Q: What surface of the target does the binder cover?

A: The target is a CRISPR-associated protein from Ignavibacteria, possibly a single domain of it. The binder, a nanobody, covers an exposed strand edge and the glutamate-rich helices beside it. All structures and outcomes here are computed, not measured.

Q: These are the sequences, numbered sequentially along each chain.

Target: MQKFLINYTNHPSNKWSVEQTEDALQQWTGIIDFAFPVIEPEWNREELETTFNNFLEEVKEMMACEGRELESADFLVMGDFRYTYYTVNRLKEMGLLVFSHAGRRNVVETDNKTISQFKFIRFVEYF

Starting nanobody: QVKLQESGGGLVQPGESLTLSCAVSVRISSFDEVGWYRQAPGKQREMVASITSGGRTNYLDSVKGRFTVSRDNTKNTVKLQMNSLKPEDTAIYYCNAVRKHGSASAYYWGQGTQVTVSS

How do they meet?

A: The binder's CDR3 loop pairs its backbone with target I31 and D33 and reaches target E58, E61 and E66. Its framework lies against target N14, V18 and T21.

Q: The first candidate is Y107R+Y108P, in CDR3. How does it fare?

A: It is predicted to bind far worse, with no reliable placement on the target. Binder Y107 normally lies against target N14 and D33 and makes a backbone hydrogen bond to I31. Binder Y108 covers target F4, T29 and G30 and hydrogen-bonds to E66. Losing either ring could be responsible.

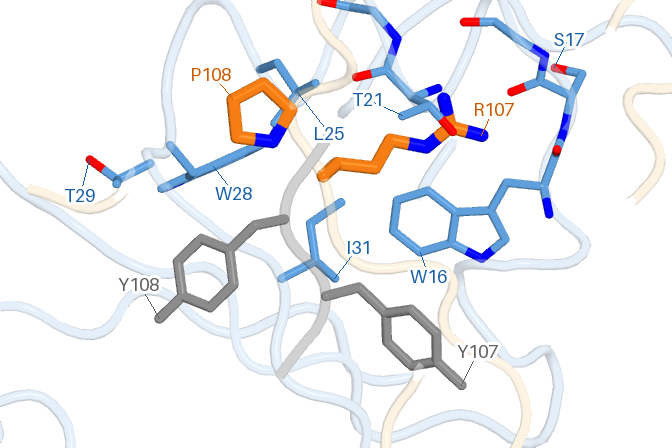
Y107R+Y108P, laid onto the earlier pose near target T21, L25, T29 and I31, with old side chains gray, new ones orange and target residues blue. Dashes in these pictures mark polar contacts in a single prediction; the discussion ignores those that don't recur across predictions.

Q: What about R99N+Y107P, also in CDR3?

A: This comes out far behind in the prediction and finds no dependable pose. Asparagine cannot reproduce binder R99's salt bridge to target E66, and proline lacks the amide hydrogen used in strand pairing. Either may matter.

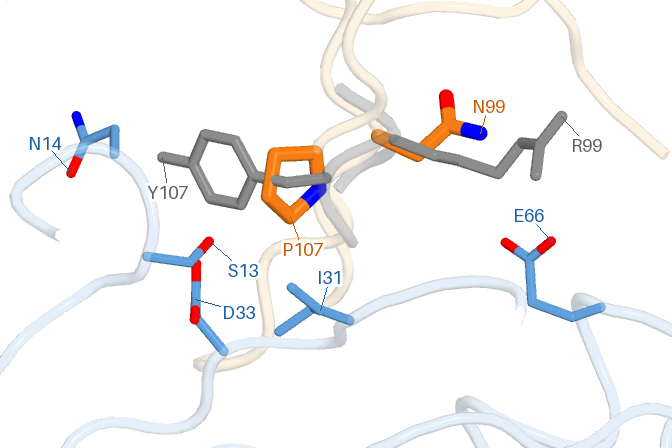
R99N+Y107P, with target N14, I31, D33 and E66.

Q: And G102R, in the same loop?

A: It is predicted to bind better and becomes the incumbent. Glycine makes no lasting contact, whereas arginine forms salt bridges with target E58 and E61. Pairing a positive charge with these acids probably explains the gain, although binder Y94 loses a hydrogen bond to target E22.

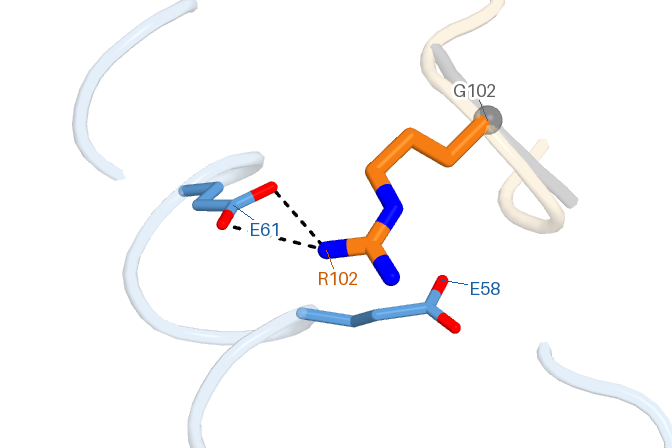
G102R, with target E58 and E61.

Q: What does S103N+S105L do, further along CDR3?

A: By the model, it is less likely to bind than the incumbent. Binder S103 holds target E58 through both backbone and side chain, and asparagine loses the backbone bond. Leucine keeps only serine's backbone pairing with target D33, while binder A104 loses touch with target M62.

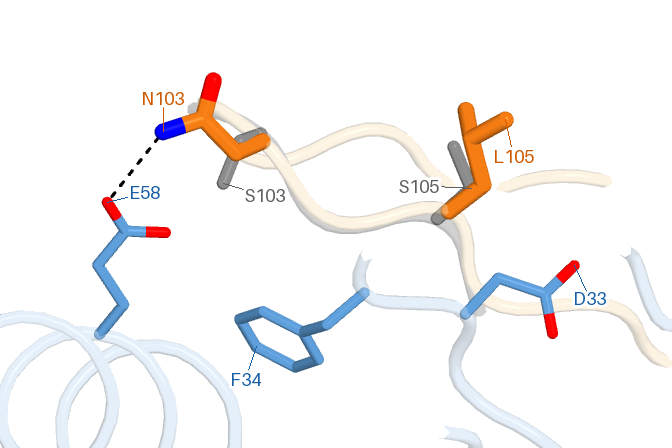
S103N+S105L, with target D33, F34 and E58.

Q: How about R102G+S103R?

A: It comes out about level in the prediction, so the incumbent stays. Position 102 gives up its salt bridges, but the new arginine makes one with target E58. The charge seems able to serve from either position.

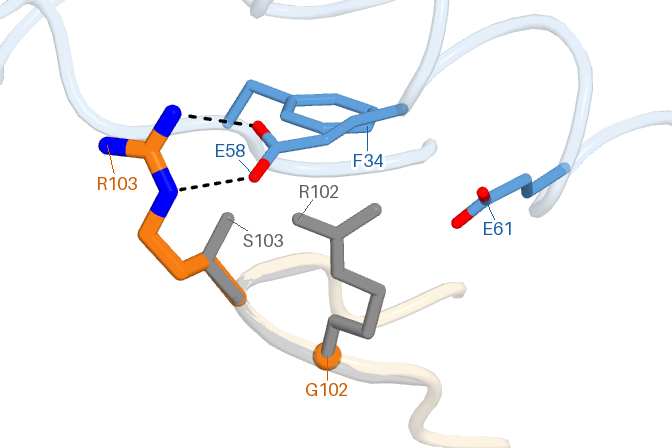
R102G+S103R, with target F34, E58 and E61.

Q: And R99G+S103A?

A: Predicted binding is far worse, and the placement is uncertain. Glycine removes the salt bridge to target E66, and alanine lacks the hydroxyl that bonds to target E58. Their separate costs are unknown.

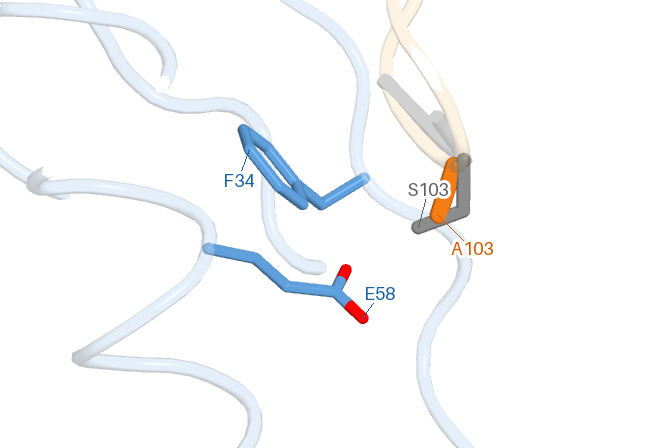
S103A, with target F34 and E58.

Q: What happens with A104G+S105K, midway along CDR3?

A: It comes out ahead in the prediction and is the new incumbent. Alanine rests against target F34 and M62, while glycine only grazes them, and binder S103 now meets F34. Lysine keeps the backbone bond to target D33 without adding a salt bridge. Flexibility or added positive charge might help, but the contacts do not settle it.

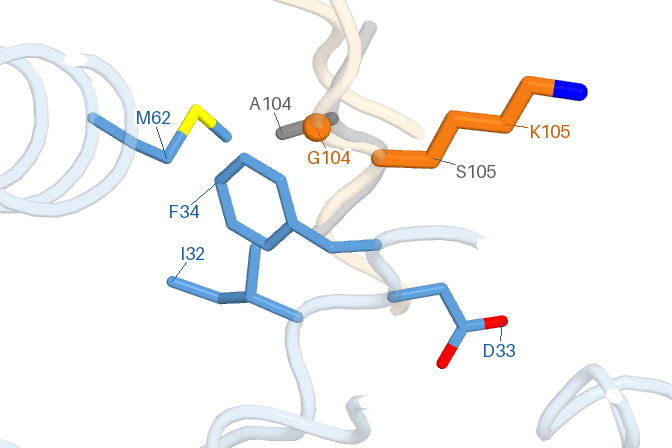
A104G+S105K, with target I32, D33, F34 and M62.

Q: Next, G104S+A106S?

A: The model makes it far less likely to bind. Serine 104 presses on target F34, while serine 106, like alanine, only brushes target I31 and I32. Binder H101 loses its hydrogen bond to target E61 and its contact with C65. Hydroxyls may suit this largely hydrophobic patch poorly.

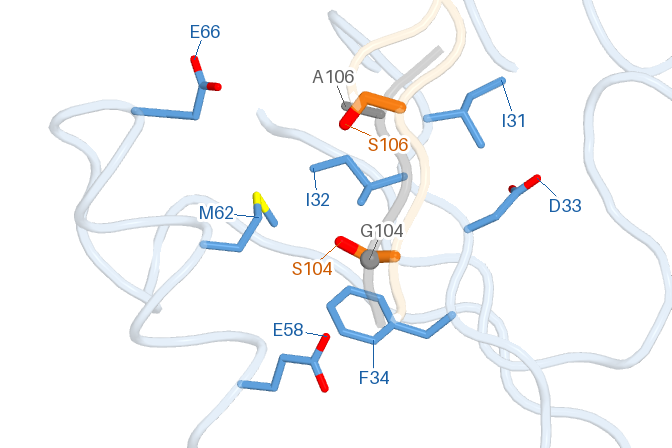
G104S+A106S, with target I31, I32, F34 and M62.

Q: And R99G+Y107G?

A: It falls far behind in the prediction, with no trustworthy pose. The arginine that pairs with target E66 and the ring against target N14 both go, and two more glycines may loosen the loop.

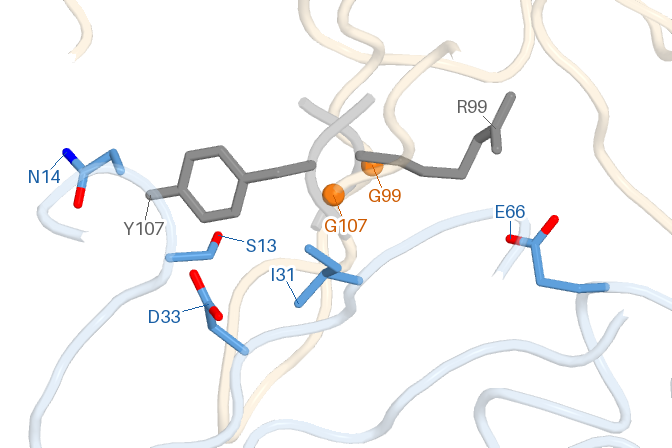
R99G+Y107G, with target N14, I31, D33 and E66.

Q: What of Y107H+Y108R?

A: It is predicted to bind far worse and cannot be placed reliably. Histidine shrinks the ring beside target N14, and arginine replaces a tyrosine that both covers target F4 and hydrogen-bonds to E66.

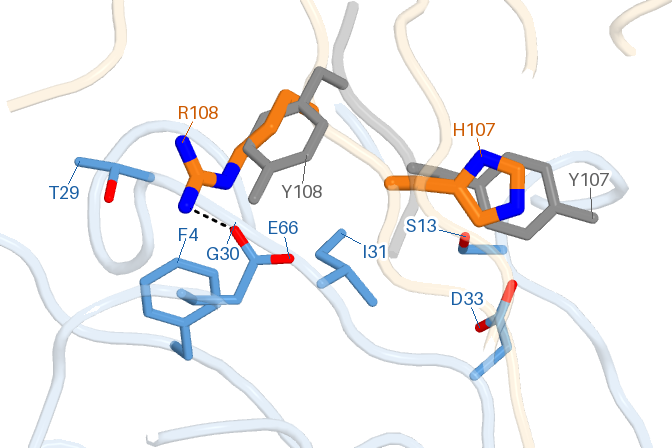
Y107H+Y108R, with target F4, I31, D33 and E66.

Q: And K105A+Y107H?

A: By the model, it is about as likely to bind as the incumbent, which stays. Alanine keeps the backbone bond to target D33. Histidine no longer leans on D33 but retains the N14 contact and I31 pairing. So the lysine looks dispensable, and Y108R is the likelier cause of the previous drop.

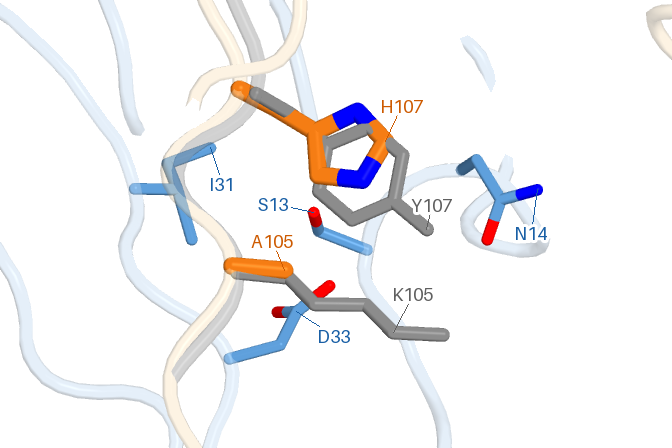
K105A+Y107H, with target N14, I31 and D33.

Q: How does S103T+Y107T do?

A: The prediction puts it far behind. Threonine 103 keeps one hydrogen bond to target E58 but loses the backbone bond and the F34 contact. Threonine 107 still pairs with target I31 and gains a hydrogen bond to D33, yet leaves N14. That bond seemingly cannot offset the losses.

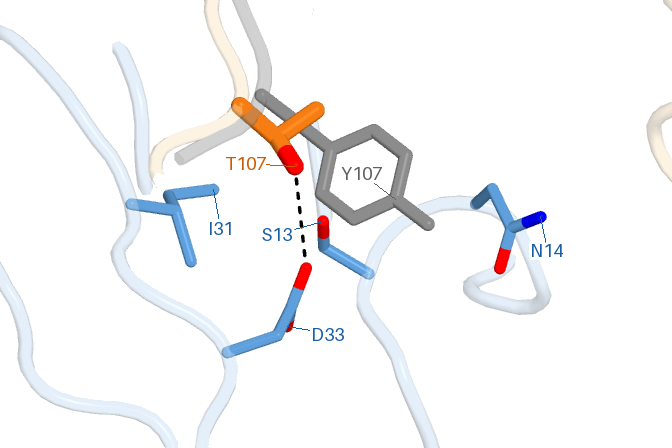
Y107T, with target N14, I31 and D33.

Q: And S103E alone?

A: Predicted binding is essentially unchanged, and the incumbent stands. Glutamate touches target F34 and E58 but loses serine's hydrogen bonds, while binder H101 and R102 lose their bonds to target E61. The contacts do not explain this tolerance, but serine is evidently not essential.

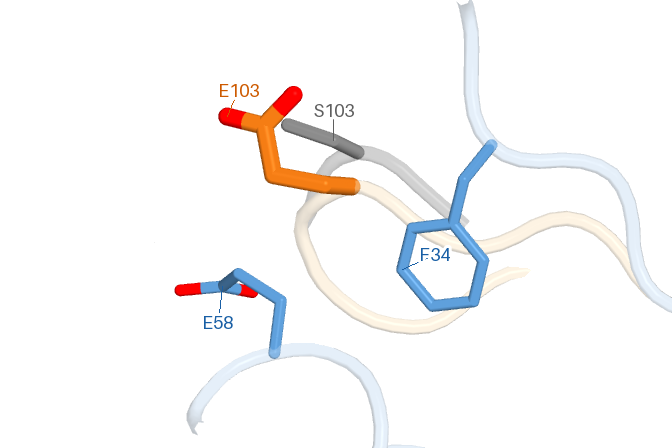
S103E, with target F34 and E58.

Q: What about A106L+Y107W?

A: It is predicted to bind far better and takes over as incumbent. Where alanine hardly reaches the target, leucine nestles against F4, G30, I32 and E66, plausibly filling a hydrophobic hollow. Tryptophan keeps the N14 contact and I31 pairing and adds a hydrogen bond to target D33. Framework R45 also gains bonds to the backbone of target S13 and W16. The credit cannot be divided between the mutations.

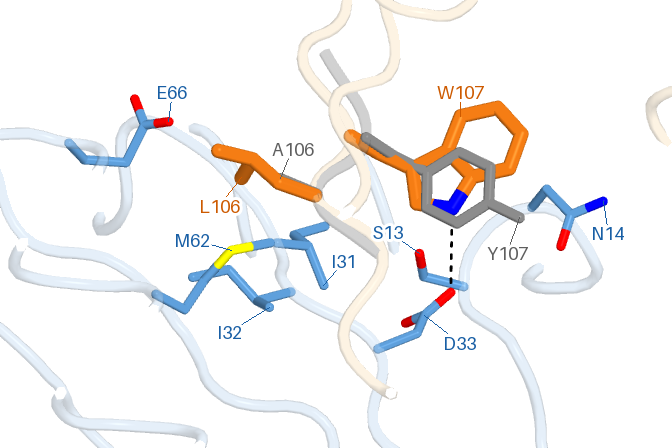
A106L+Y107W, with target N14, I31, I32, D33 and E66.

Q: And S103R+W107Y?

A: It comes out far behind in the prediction. Tyrosine gives up the hydrogen bond to target D33. Arginine touches target F34 and E58, this time without a salt bridge, and binder H101 lets go of target E61. Tryptophan may be valuable, or a second arginine beside binder R102 may be disruptive.

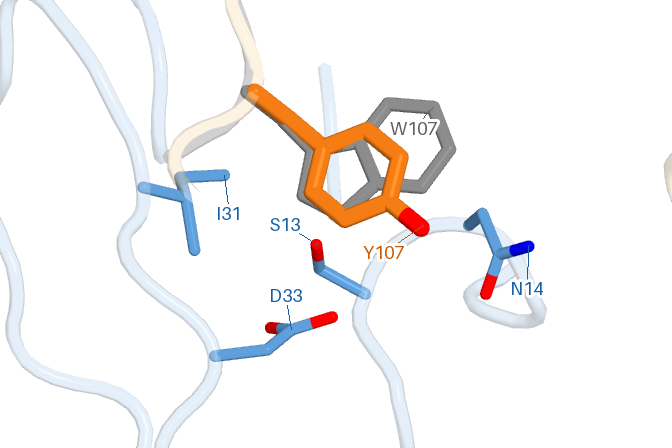
W107Y, with target N14, I31 and D33.

Q: What does G104Y+W107H do?

A: It is far less likely to bind, by the model. Tyrosine puts a large ring against target I32 and F34, where glycine sits lightly, and histidine retains only the I31 backbone bond. The binder shifts, and framework Y37 loses target N14. Since histidine is tolerated in an earlier candidate, crowding at 104 is a reasonable suspect, though losing tryptophan may contribute.

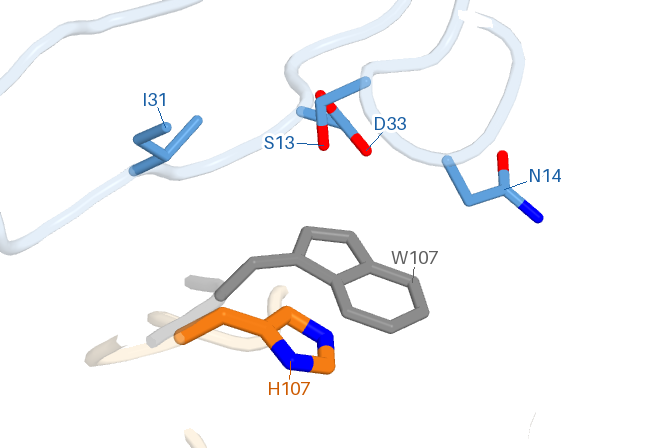
W107H, with target N14, I31 and D33.

Q: Which design is best overall?

A: The one carrying G102R+A104G+S105K+A106L+Y107W. It is predicted to bind far better than the start, with a confidently modelled interface.

Final nanobody: QVKLQESGGGLVQPGESLTLSCAVSVRISSFDEVGWYRQAPGKQREMVASITSGGRTNYLDSVKGRFTVSRDNTKNTVKLQMNSLKPEDTAIYYCNAVRKHRSGKLWYWGQGTQVTVSS

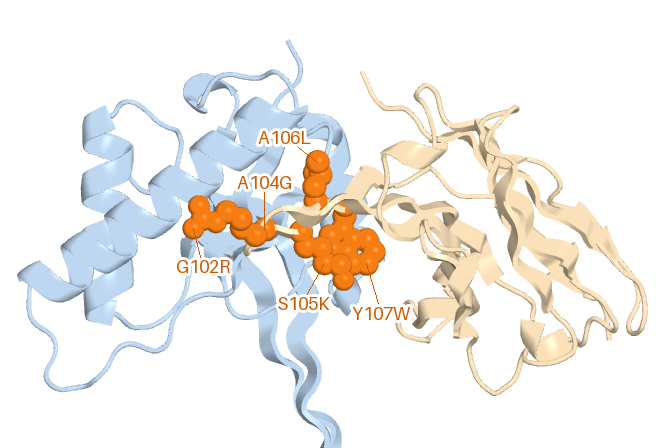
The final complex, with the target pale blue, the binder pale orange and the mutated side chains as orange spheres.

Q: What does this target want from a binder?

A: The predictions favor a CDR3 that pairs with the target's I31 to D33 strand and brings positive charge to its glutamates: binder R102 for target E58 and E61, and R99 for E66. They favor leucine at binder 106 against target F4 and I32, a ring at 107 against N14, with tryptophan in the best design, and tyrosine at 108. Framework Y37, R45 and W109, never varied, cover the target's N14 to L25 region.

Binder 104 appears best as glycine, while 103 and 105 accept some variety. The predictions argue against bulk at 104, proline at 107 or 108, and removing R99 or either ring, though each of these changes appears only alongside another mutation.